Side-chain swaps in a minibinder for an anthozoan protein

The target was Golgi-associated plant pathogenesis-related protein 1 from Anthozoa, or possibly one domain of it: MTIKLIILVLSFNLQACDPKCQLECLKMHNYYRALHDSPPLSCDPELAKSAQSWTDQQAADGRMYHSKWTDQYTESISWKGWGWKGMEKMEGAIPGATRSWYSEIKNDYNYQSGEGNGQAIGHFQAVTWKGEERLGCGLNIKAAGTKAGTFVTAHYAPASHASMDKKKQAPDNIKPRKQPGLCILQLGP

The starting design was an 84-residue minibinder: QPNYSDKELQEVREALIKFMKQAAAVVAASGSEEGISNPLQRRIYRKVKKYLREQGLDPVKDLEKITLENIREIIEIIIELINQ

In silico complex, binder last:
């Protein structure tokens, strides 16, 4: 009894995206969205549940991959191994994932065409897309084994990819970035 | 209890080492011990770190040096925390 109970207590999942984590994820997204005149997102418990479920699935499988296509939400995913330099700076998993998603703006994103330089820009679009209203996030920290590191997922609704022509809709959904003031001279929080 | 078998102590040792590694990874990723969302696990992490340091062991680098006698004492720490 006593040994079984101790082992059980030591074996519970140490990290999920709890309400404090959800609030951090929301604040990070809304910081970037404000730079592009996109309305703030609100937290959606059902999206939080779906994002957490998919985050846990990726960690269990040791694979970083998207969930089954759906028109119910847009999905951003992130994995960072223990050697990633953001970990050396003690950057949190949620700020790190969100900044990495947003950083795709650097791939020469064109606000009129909705295209970049051939490198990925889809996570940047998901973070900033005006038509999205709700957000939920998932977090899983895998200490060891295949793909040990941090897994983060964001789900957004209404889904931006449910648009029949995302490139044609991009100019209305992502406005040019405002120049940050002197107190925010970095590309993120 | 002095009546734990060596096998039982080894099982707790394995679970504890895994727990301490996972907790350290959580703290590193989140920047805070508050990243350990379960309050009982967070208190266990803090108390076990303190105990290991008092034994001259680094709670990250020296986990494999934890002895079965250390585990006997850690079990008592965990039982005390569970009963609070």
């Amino acid at each position: 009894m006593t040994i079984k109970l101790i082992i059980l207590v030591l074996s519970f999942n140490l990290q999920a995206c709890d309400p404090k984590c959800q609030l951090e994820c929301l604040k990070m997204h809304n910081y970037y969205r404000a730079l592009h005149d996109s309305p703030p997102l609100s937290c959606d418990p059902e999206l939080a549940k779906s994002a957490q479920s998919w985050t846990d699935q990726q960690a269990a499988d040791g694979r970083m991959y998207h969930s089954k296509w759906t028109d119910q939400y847009t999905e951003s995913i992130s994995w960072k191994g223990w050697g990633w330099k953001g970990m050396e700076k003690m950057e949190g998993a949620i700020p790190g994932a969100t900044r990495s998603w947003y950083s795709e703006i650097k791939n020469d994103y064109n606000y009129q065409s909705g295209e970049g330089n051939g490198q990925a820009i889809g996570h940047f679009q998901a973070v900033t897309w005006k038509g999205e209203e709700r957000l939920g996030c998932g977090l899983n920290i895998k200490a060891a084994g295949t793909k040990a590191g941090t897994f983060v997922t964001a789900h957004y609704a209404p889904a931006s990819h449910a648009s029949m022509d995302k490139k044609k809709q991009a100019p209305d959904n992502i406005k040019p970035r405002k120049q940050p003031g002197l107190c925010i001279l970095q590309l993120g929080p | 209890q002095p009546n734990y078998s060596d096998k039982e102590l080894q099982e707790v040792r394995e679970a504890l080492i895994k727990f301490m590694k996972q907790a350290a990874a959580v703290v590193a990723a989140s920047g805070s011990e508050e990243g350990i969302s379960n309050p009982l696990q967070r208190r266990i992490y803090r108390k076990v770190k303190k105990y290991l340091r008092e034994q001259g062991l680094d709670p990250v680098k020296d986990l494999e040096k934890i002895t079965l006698e250390n585990i006997r004492e850690i079990i008592e720490i965990i039982i005390e925390l569970i009963n609070q």

The site began with a hydrophobic target helix, whose Ile3, Ile6, Val9 and Leu10 lay against the binder's helices. It continued through a target loop containing Phe12 and Leu14 to a patch formed by Trp82, Ile141 and Ala143. All structures and outcomes described here were computed, and real binding may differ. Each design was made from, and compared with, the best one so far, called the reference.

The first design swapped binder Lys18 to Gln, Ser37 to Val and Asn38 to Phe, and predicted affinity increased greatly. The old loop residues 37 and 38 had only grazed the target. Val37 now formed a backbone-to-backbone hydrogen bond with target Leu14, while Phe38 lay along target Phe12 through Gln15. Gln18, unlike the lysine, met target Ala144 and hydrogen-bonded to the Gly145 backbone. Any of the three could have contributed, and this design became the reference.

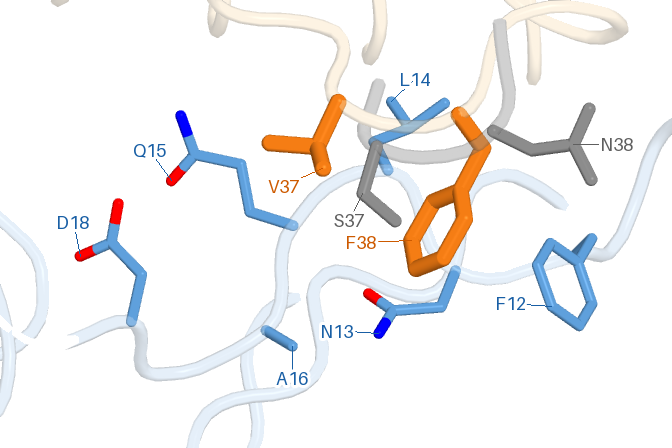
Asn38 to Phe and Ser37 to Val beside target Phe12 through Ala16, with old side chains gray, new ones orange and target residues blue. The close-ups each come from a single predicted structure, whose polar contacts are dashed; the text counts only contacts that most of the models share.

Swapping Glu34 to Lys and Glu64 to Lys was strongly disfavored by the calculation. Neither loop position held the target before or after, yet hydrogen bonds to target Gln15, Ala143 and Gly145 disappeared elsewhere. The charge reversals may have acted indirectly, but local contacts did not explain the result.

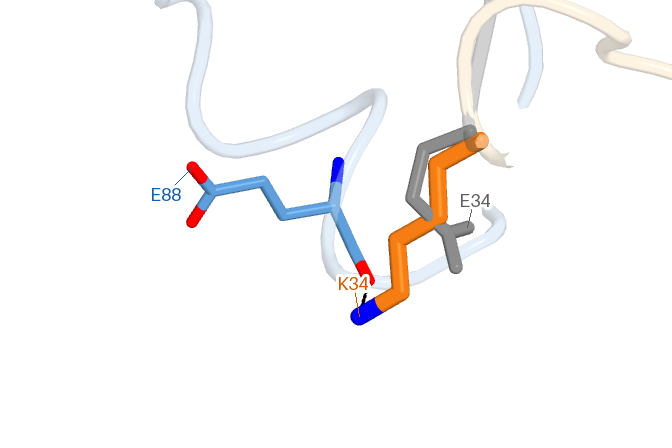
Glu34 to Lys near target Glu88, with the old binder laid onto the new pose.

With Lys7 to Glu, Gln22 to Ala and Asn70 to Gln, predicted affinity was lower. Only position 22, in the binder's first helix, engaged the target. Alanine still touched target Trp82 and Ala143 but gave up Leu14 and a hydrogen bond to the Lys142 backbone, suggesting that a methyl group offered too little here.

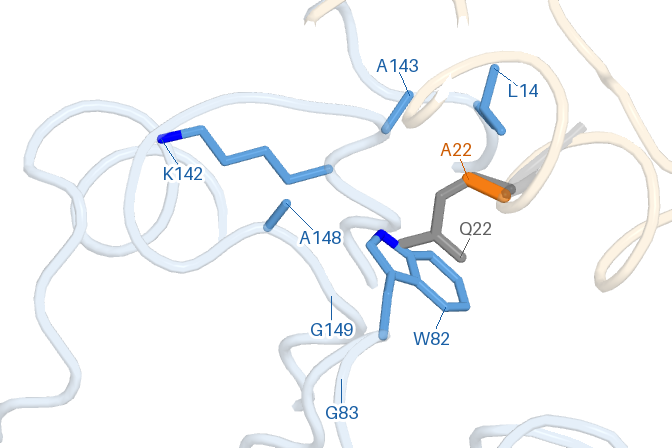
Gln22 to Ala among target Leu14, Trp82, Lys142 and Ala143.

A design combining Gln22 to Thr, Ala24 to Val and Glu64 to Lys was expected to be a stronger binder and became the reference. Threonine kept glutamine's contacts with target Leu14, Trp82 and Ala143, but bonded to the backbone of Ala143 instead of Lys142. A short side chain bearing both a hydroxyl and a methyl plausibly suited this partly hydrophobic spot. Binder positions 24 and 64 stayed out of the interface, though they may have contributed indirectly.

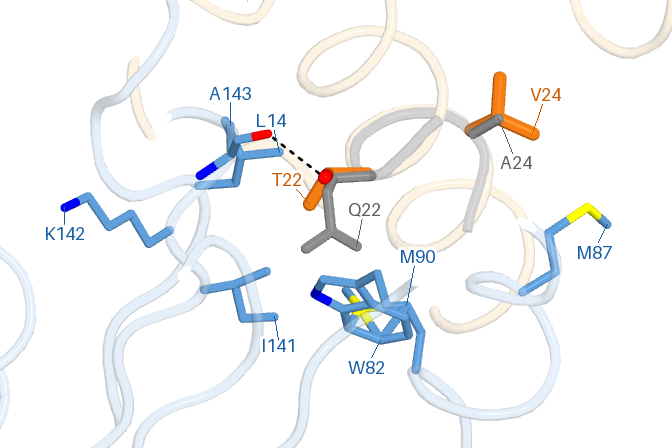
Gln22 to Thr and Ala24 to Val, with target Leu14, Trp82, Lys142 and Ala143.

Lys21 to Glu, together with the reversions Thr22 to Gln and Lys64 to Glu, decreased predicted affinity sharply. Binder position 21 lost its contact with target Trp84. Gln22 hydrogen-bonded to target Trp82 but let go of Leu14 and the bond to the Ala143 backbone. This was consistent with a preference for threonine, although the added negative charge could also have mattered.

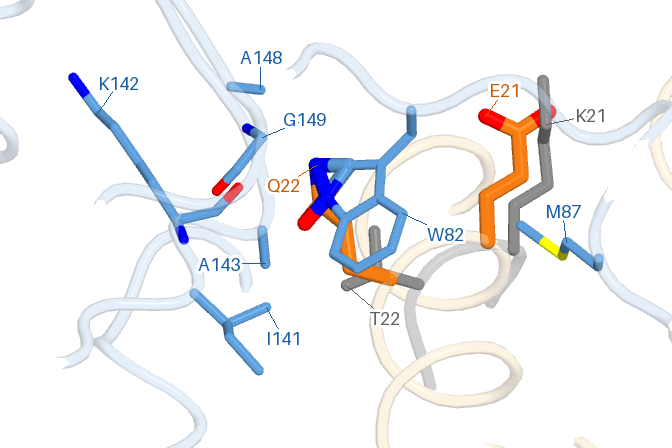
Thr22 to Gln and Lys21 to Glu near target Trp82, Lys142 and Ala143.

The combination of Val26 to Leu, Phe38 to Tyr and Lys64 to Arg was predicted to be very harmful. Leu26 kept valine's partners, and Arg64 found none. Tyr38 no longer reached target Gln15, which also lost its hydrogen bond to the backbone of binder Gly35. The extra hydroxyl or the bulkier leucine may have disturbed the fit around Gln15.

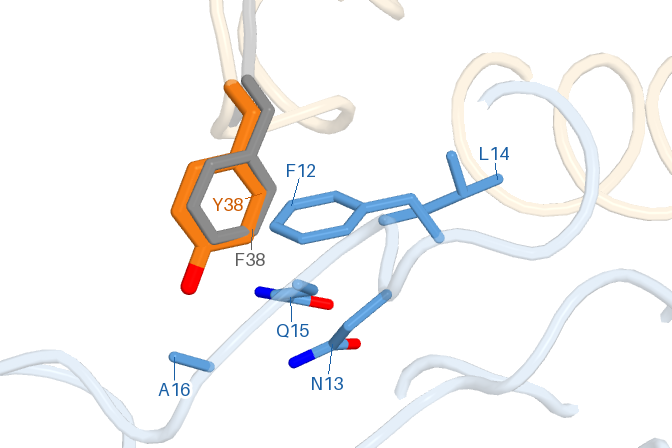
Phe38 to Tyr beside target Phe12 through Ala16.

After Ala15 to Arg and Gln41 to Arg, predicted affinity was much lower. Arg15 added a contact with target Ser11, but Arg41, in the second helix, lacked glutamine's hydrogen bond to the target Val9 backbone. Binder Gln18 also parted from target Ala144 and Gly145. The long, charged side chains apparently did not make up for the hydrogen bonds lost.

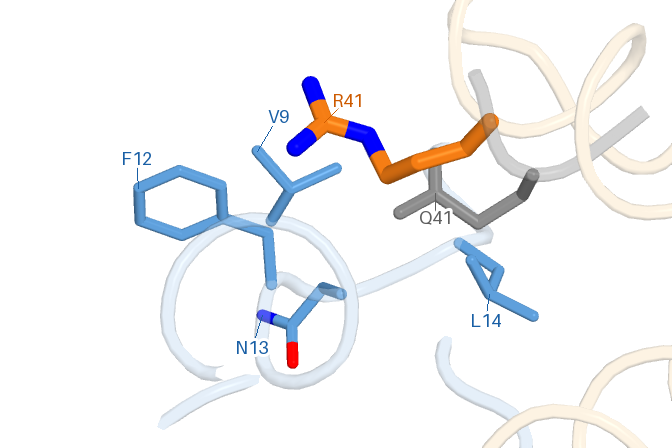
Gln41 to Arg with target Val9, Phe12, Asn13 and Leu14.

Swapping Ala15 to Tyr and Val37 to Asn was favored by the calculation, and both were carried into a new reference. Tyrosine retained alanine's contacts with target Ile7 and Leu10 and extended to Ala144 and Gly145, bridging two parts of the site. Asn37 preserved the backbone pairing with target Leu14 and added a hydrogen bond to the Ala16 backbone. The ring's reach and the amide's polarity were both plausible reasons.

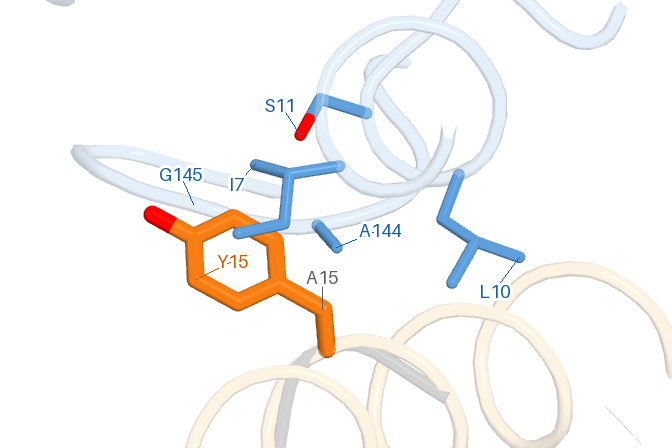
Ala15 to Tyr among target Ile7, Leu10, Ser11, Ala144 and Gly145.

A design with Val26 to Ala, Asn37 to His and Phe38 to Leu was expected to be a far weaker binder. Histidine maintained asparagine's hydrogen bonds, but Ala26 lost target Leu14 and Ile141. Leu38 touched only target Phe12, where phenylalanine had covered the stretch through Ala16. The two smaller hydrophobic side chains were therefore the likelier cause.

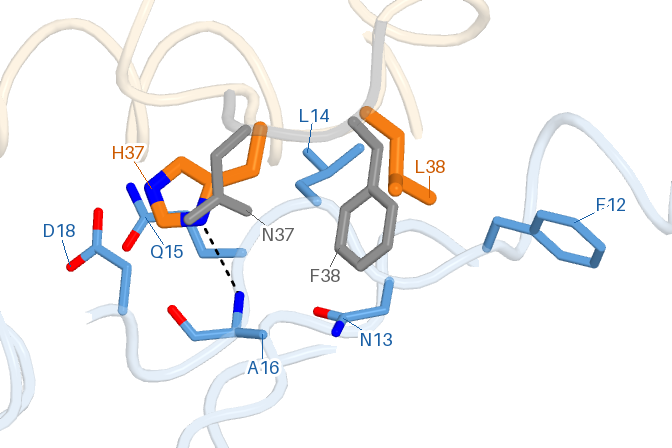
Asn37 to His and Phe38 to Leu beside target Phe12 through Ala16 and Asp18.

Tyr15 to Ala with Asn37 to Pro brought a large decrease in predicted affinity. Alanine could not span the gap to target Ala144 and Gly145. Proline still touched target Leu14, but the hydrogen bonds to Leu14 and Ala16 were gone. Having neither a backbone NH nor a polar side chain, it was probably ill suited to pairing with that loop.

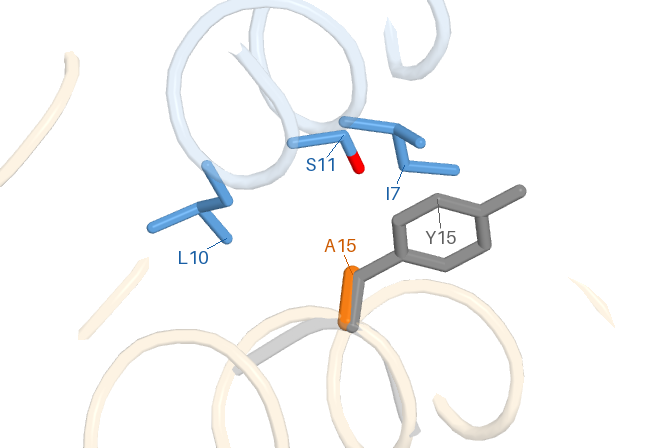
Tyr15 to Ala near target Ile7, Leu10 and Ser11, with the old binder laid onto the new pose.

The pair Phe38 to Val and Ile44 to Val was heavily disfavored by the calculation. Val38 had no lasting hold on the target loop, while binder position 44 remained at the fringe of target Val9 and Leu10. The binder shifted, and its Tyr15 lost target Ala144 and Gly145. This suggested that the phenyl ring at 38 helped to position the wider interface.

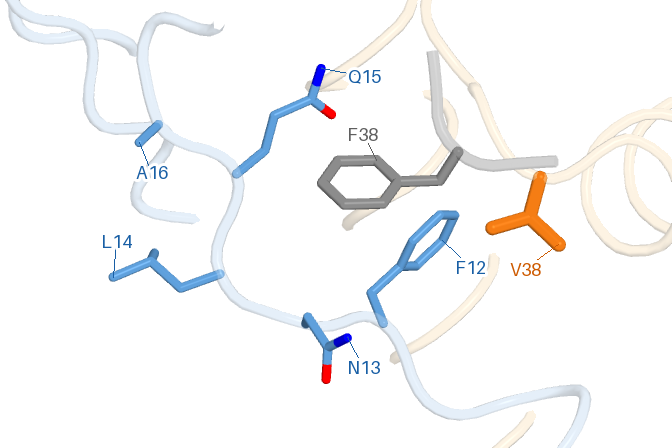
Phe38 to Val beside target Phe12 through Ala16.

Swapping Tyr15 to Ala, Thr22 to Gln and Asn37 to Ala was predicted to be severely harmful. The bridge from binder position 15 was lost again, and Ala37 merely brushed target Asp18. Gln22 left target Trp82 and Ala143 to bond with the backbone of Phe12, Leu14 and Gln15. These new hydrogen bonds seemingly could not replace the arrangement given up.

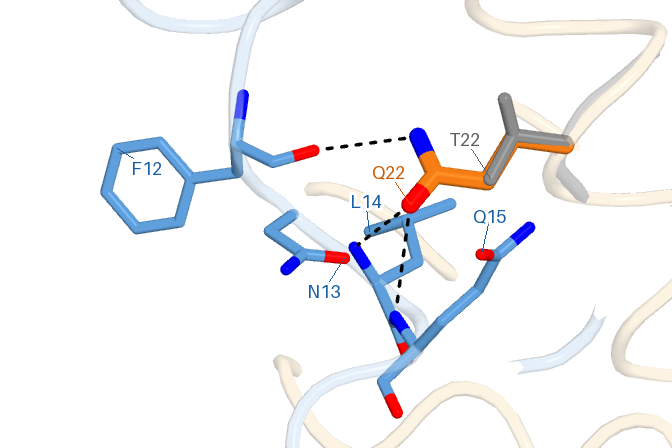
Thr22 to Gln near target Phe12 through Gln15, with the old binder laid onto the new pose.

With Phe19 to Met, Lys21 to Ser and Asn37 to His, predicted affinity was essentially unchanged, and the reference was retained. Methionine kept target Leu10 and Ala143 but not Leu14, and serine dropped lysine's contact with target Trp82. Histidine again preserved the hydrogen bonds to target Leu14 and Ala16 and also touched Asp18. Each swap seemed tolerable, although gains and losses may have cancelled.

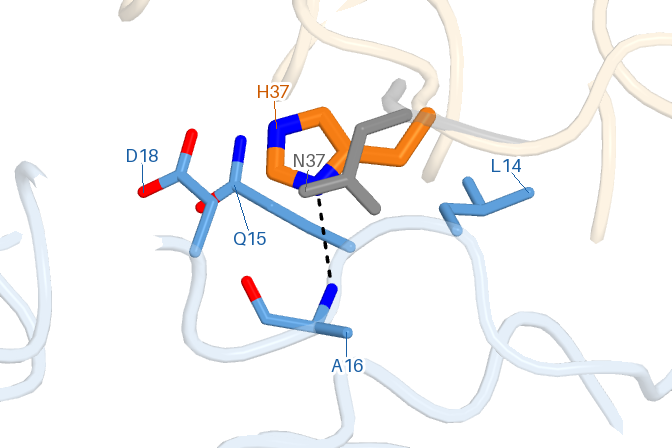
Asn37 to His with target Leu14, Gln15, Ala16 and Asp18.

Pro2 to Glu, Glu11 to Gln and Asn37 to Lys gave a design expected to be a much weaker binder. Position 2 stayed clear of the interface, and position 11 still met target Ile7. Lys37 kept the pairing with target Leu14 but not the bond to Ala16, and binder Phe38 lost touch with Ala16 too. A poorer fit between the loops was the most apparent explanation.

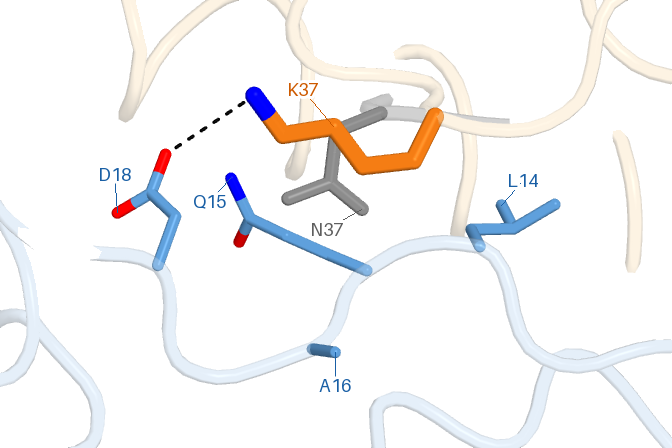
Asn37 to Lys with target Leu14, Gln15, Ala16 and Asp18.

On swapping Glu8 to Arg, Val26 to Asn and Ile36 to Thr, predicted affinity decreased steeply. In the reference, Glu8 had rested against target Ile3, Val26 against Leu14 and Ile141, and Ile36 against Leu14. The new binder could not be placed reliably, so its contacts were unknown. Polar groups beside the target's hydrophobic Leu14 may have been costly.

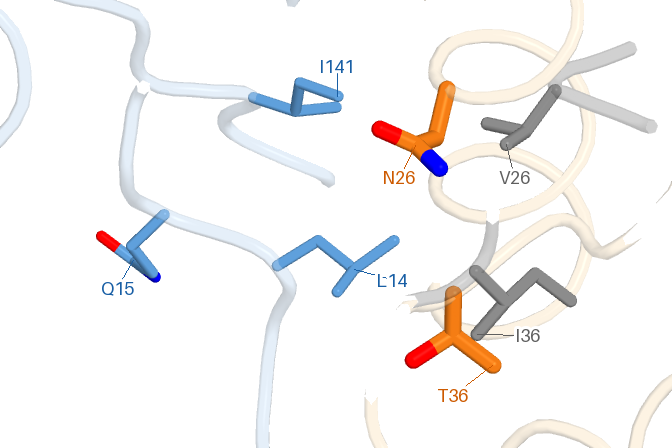
Val26 to Asn and Ile36 to Thr with target Leu14, Gln15 and Ile141.

The best design overall was the one that introduced Tyr15 and Asn37, while carrying Gln18, Thr22, Val24, Phe38 and Lys64 from earlier swaps. Its interface was modelled with confidence, and its predicted affinity was far higher than that of the start. Its sequence was: QPNYSDKELQEVREYLIQFMKTAVAVVAASGSEEGINFPLQRRIYRKVKKYLREQGLDPVKDLKKITLENIREIIEIIIELINQ

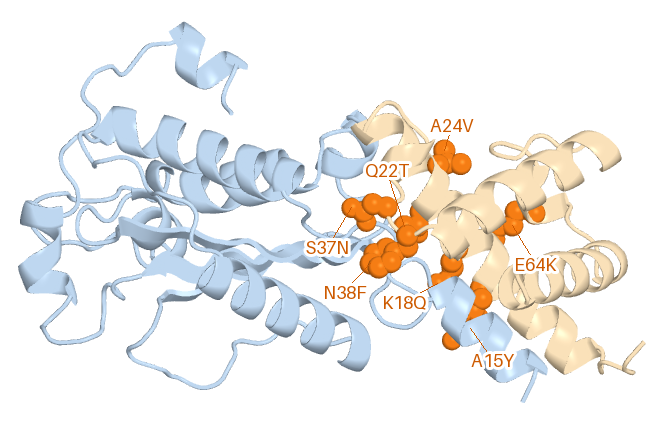
The final complex, with the target pale blue, the binder pale orange and side chains that differ from the start as orange spheres.

The predictions favored a binder that held the target's Phe12 to Ala16 loop as well as its hydrophobic helix. In the binder's loop, this meant phenylalanine at 38 and a residue at 37 able to bond with both target Leu14 and Ala16, such as asparagine or histidine. Along the first helix, they favored a far-reaching aromatic at 15, a neutral amide at 18, a sizeable hydrophobic residue at 19, compact threonine at 22 and valine at 26. Binder Gln41 supplied a hydrogen bond to the target helix, which was also covered by the untested Val12, Leu16, Leu40 and the isoleucines of the third helix.

Disfavored designs carried tyrosine or a smaller aliphatic residue at 38, proline, alanine or lysine at 37, arginines at 15 and 41, or polar residues at 26 and 36. Because the swaps always came in groups, each of these preferences remained an inference from predicted combinations.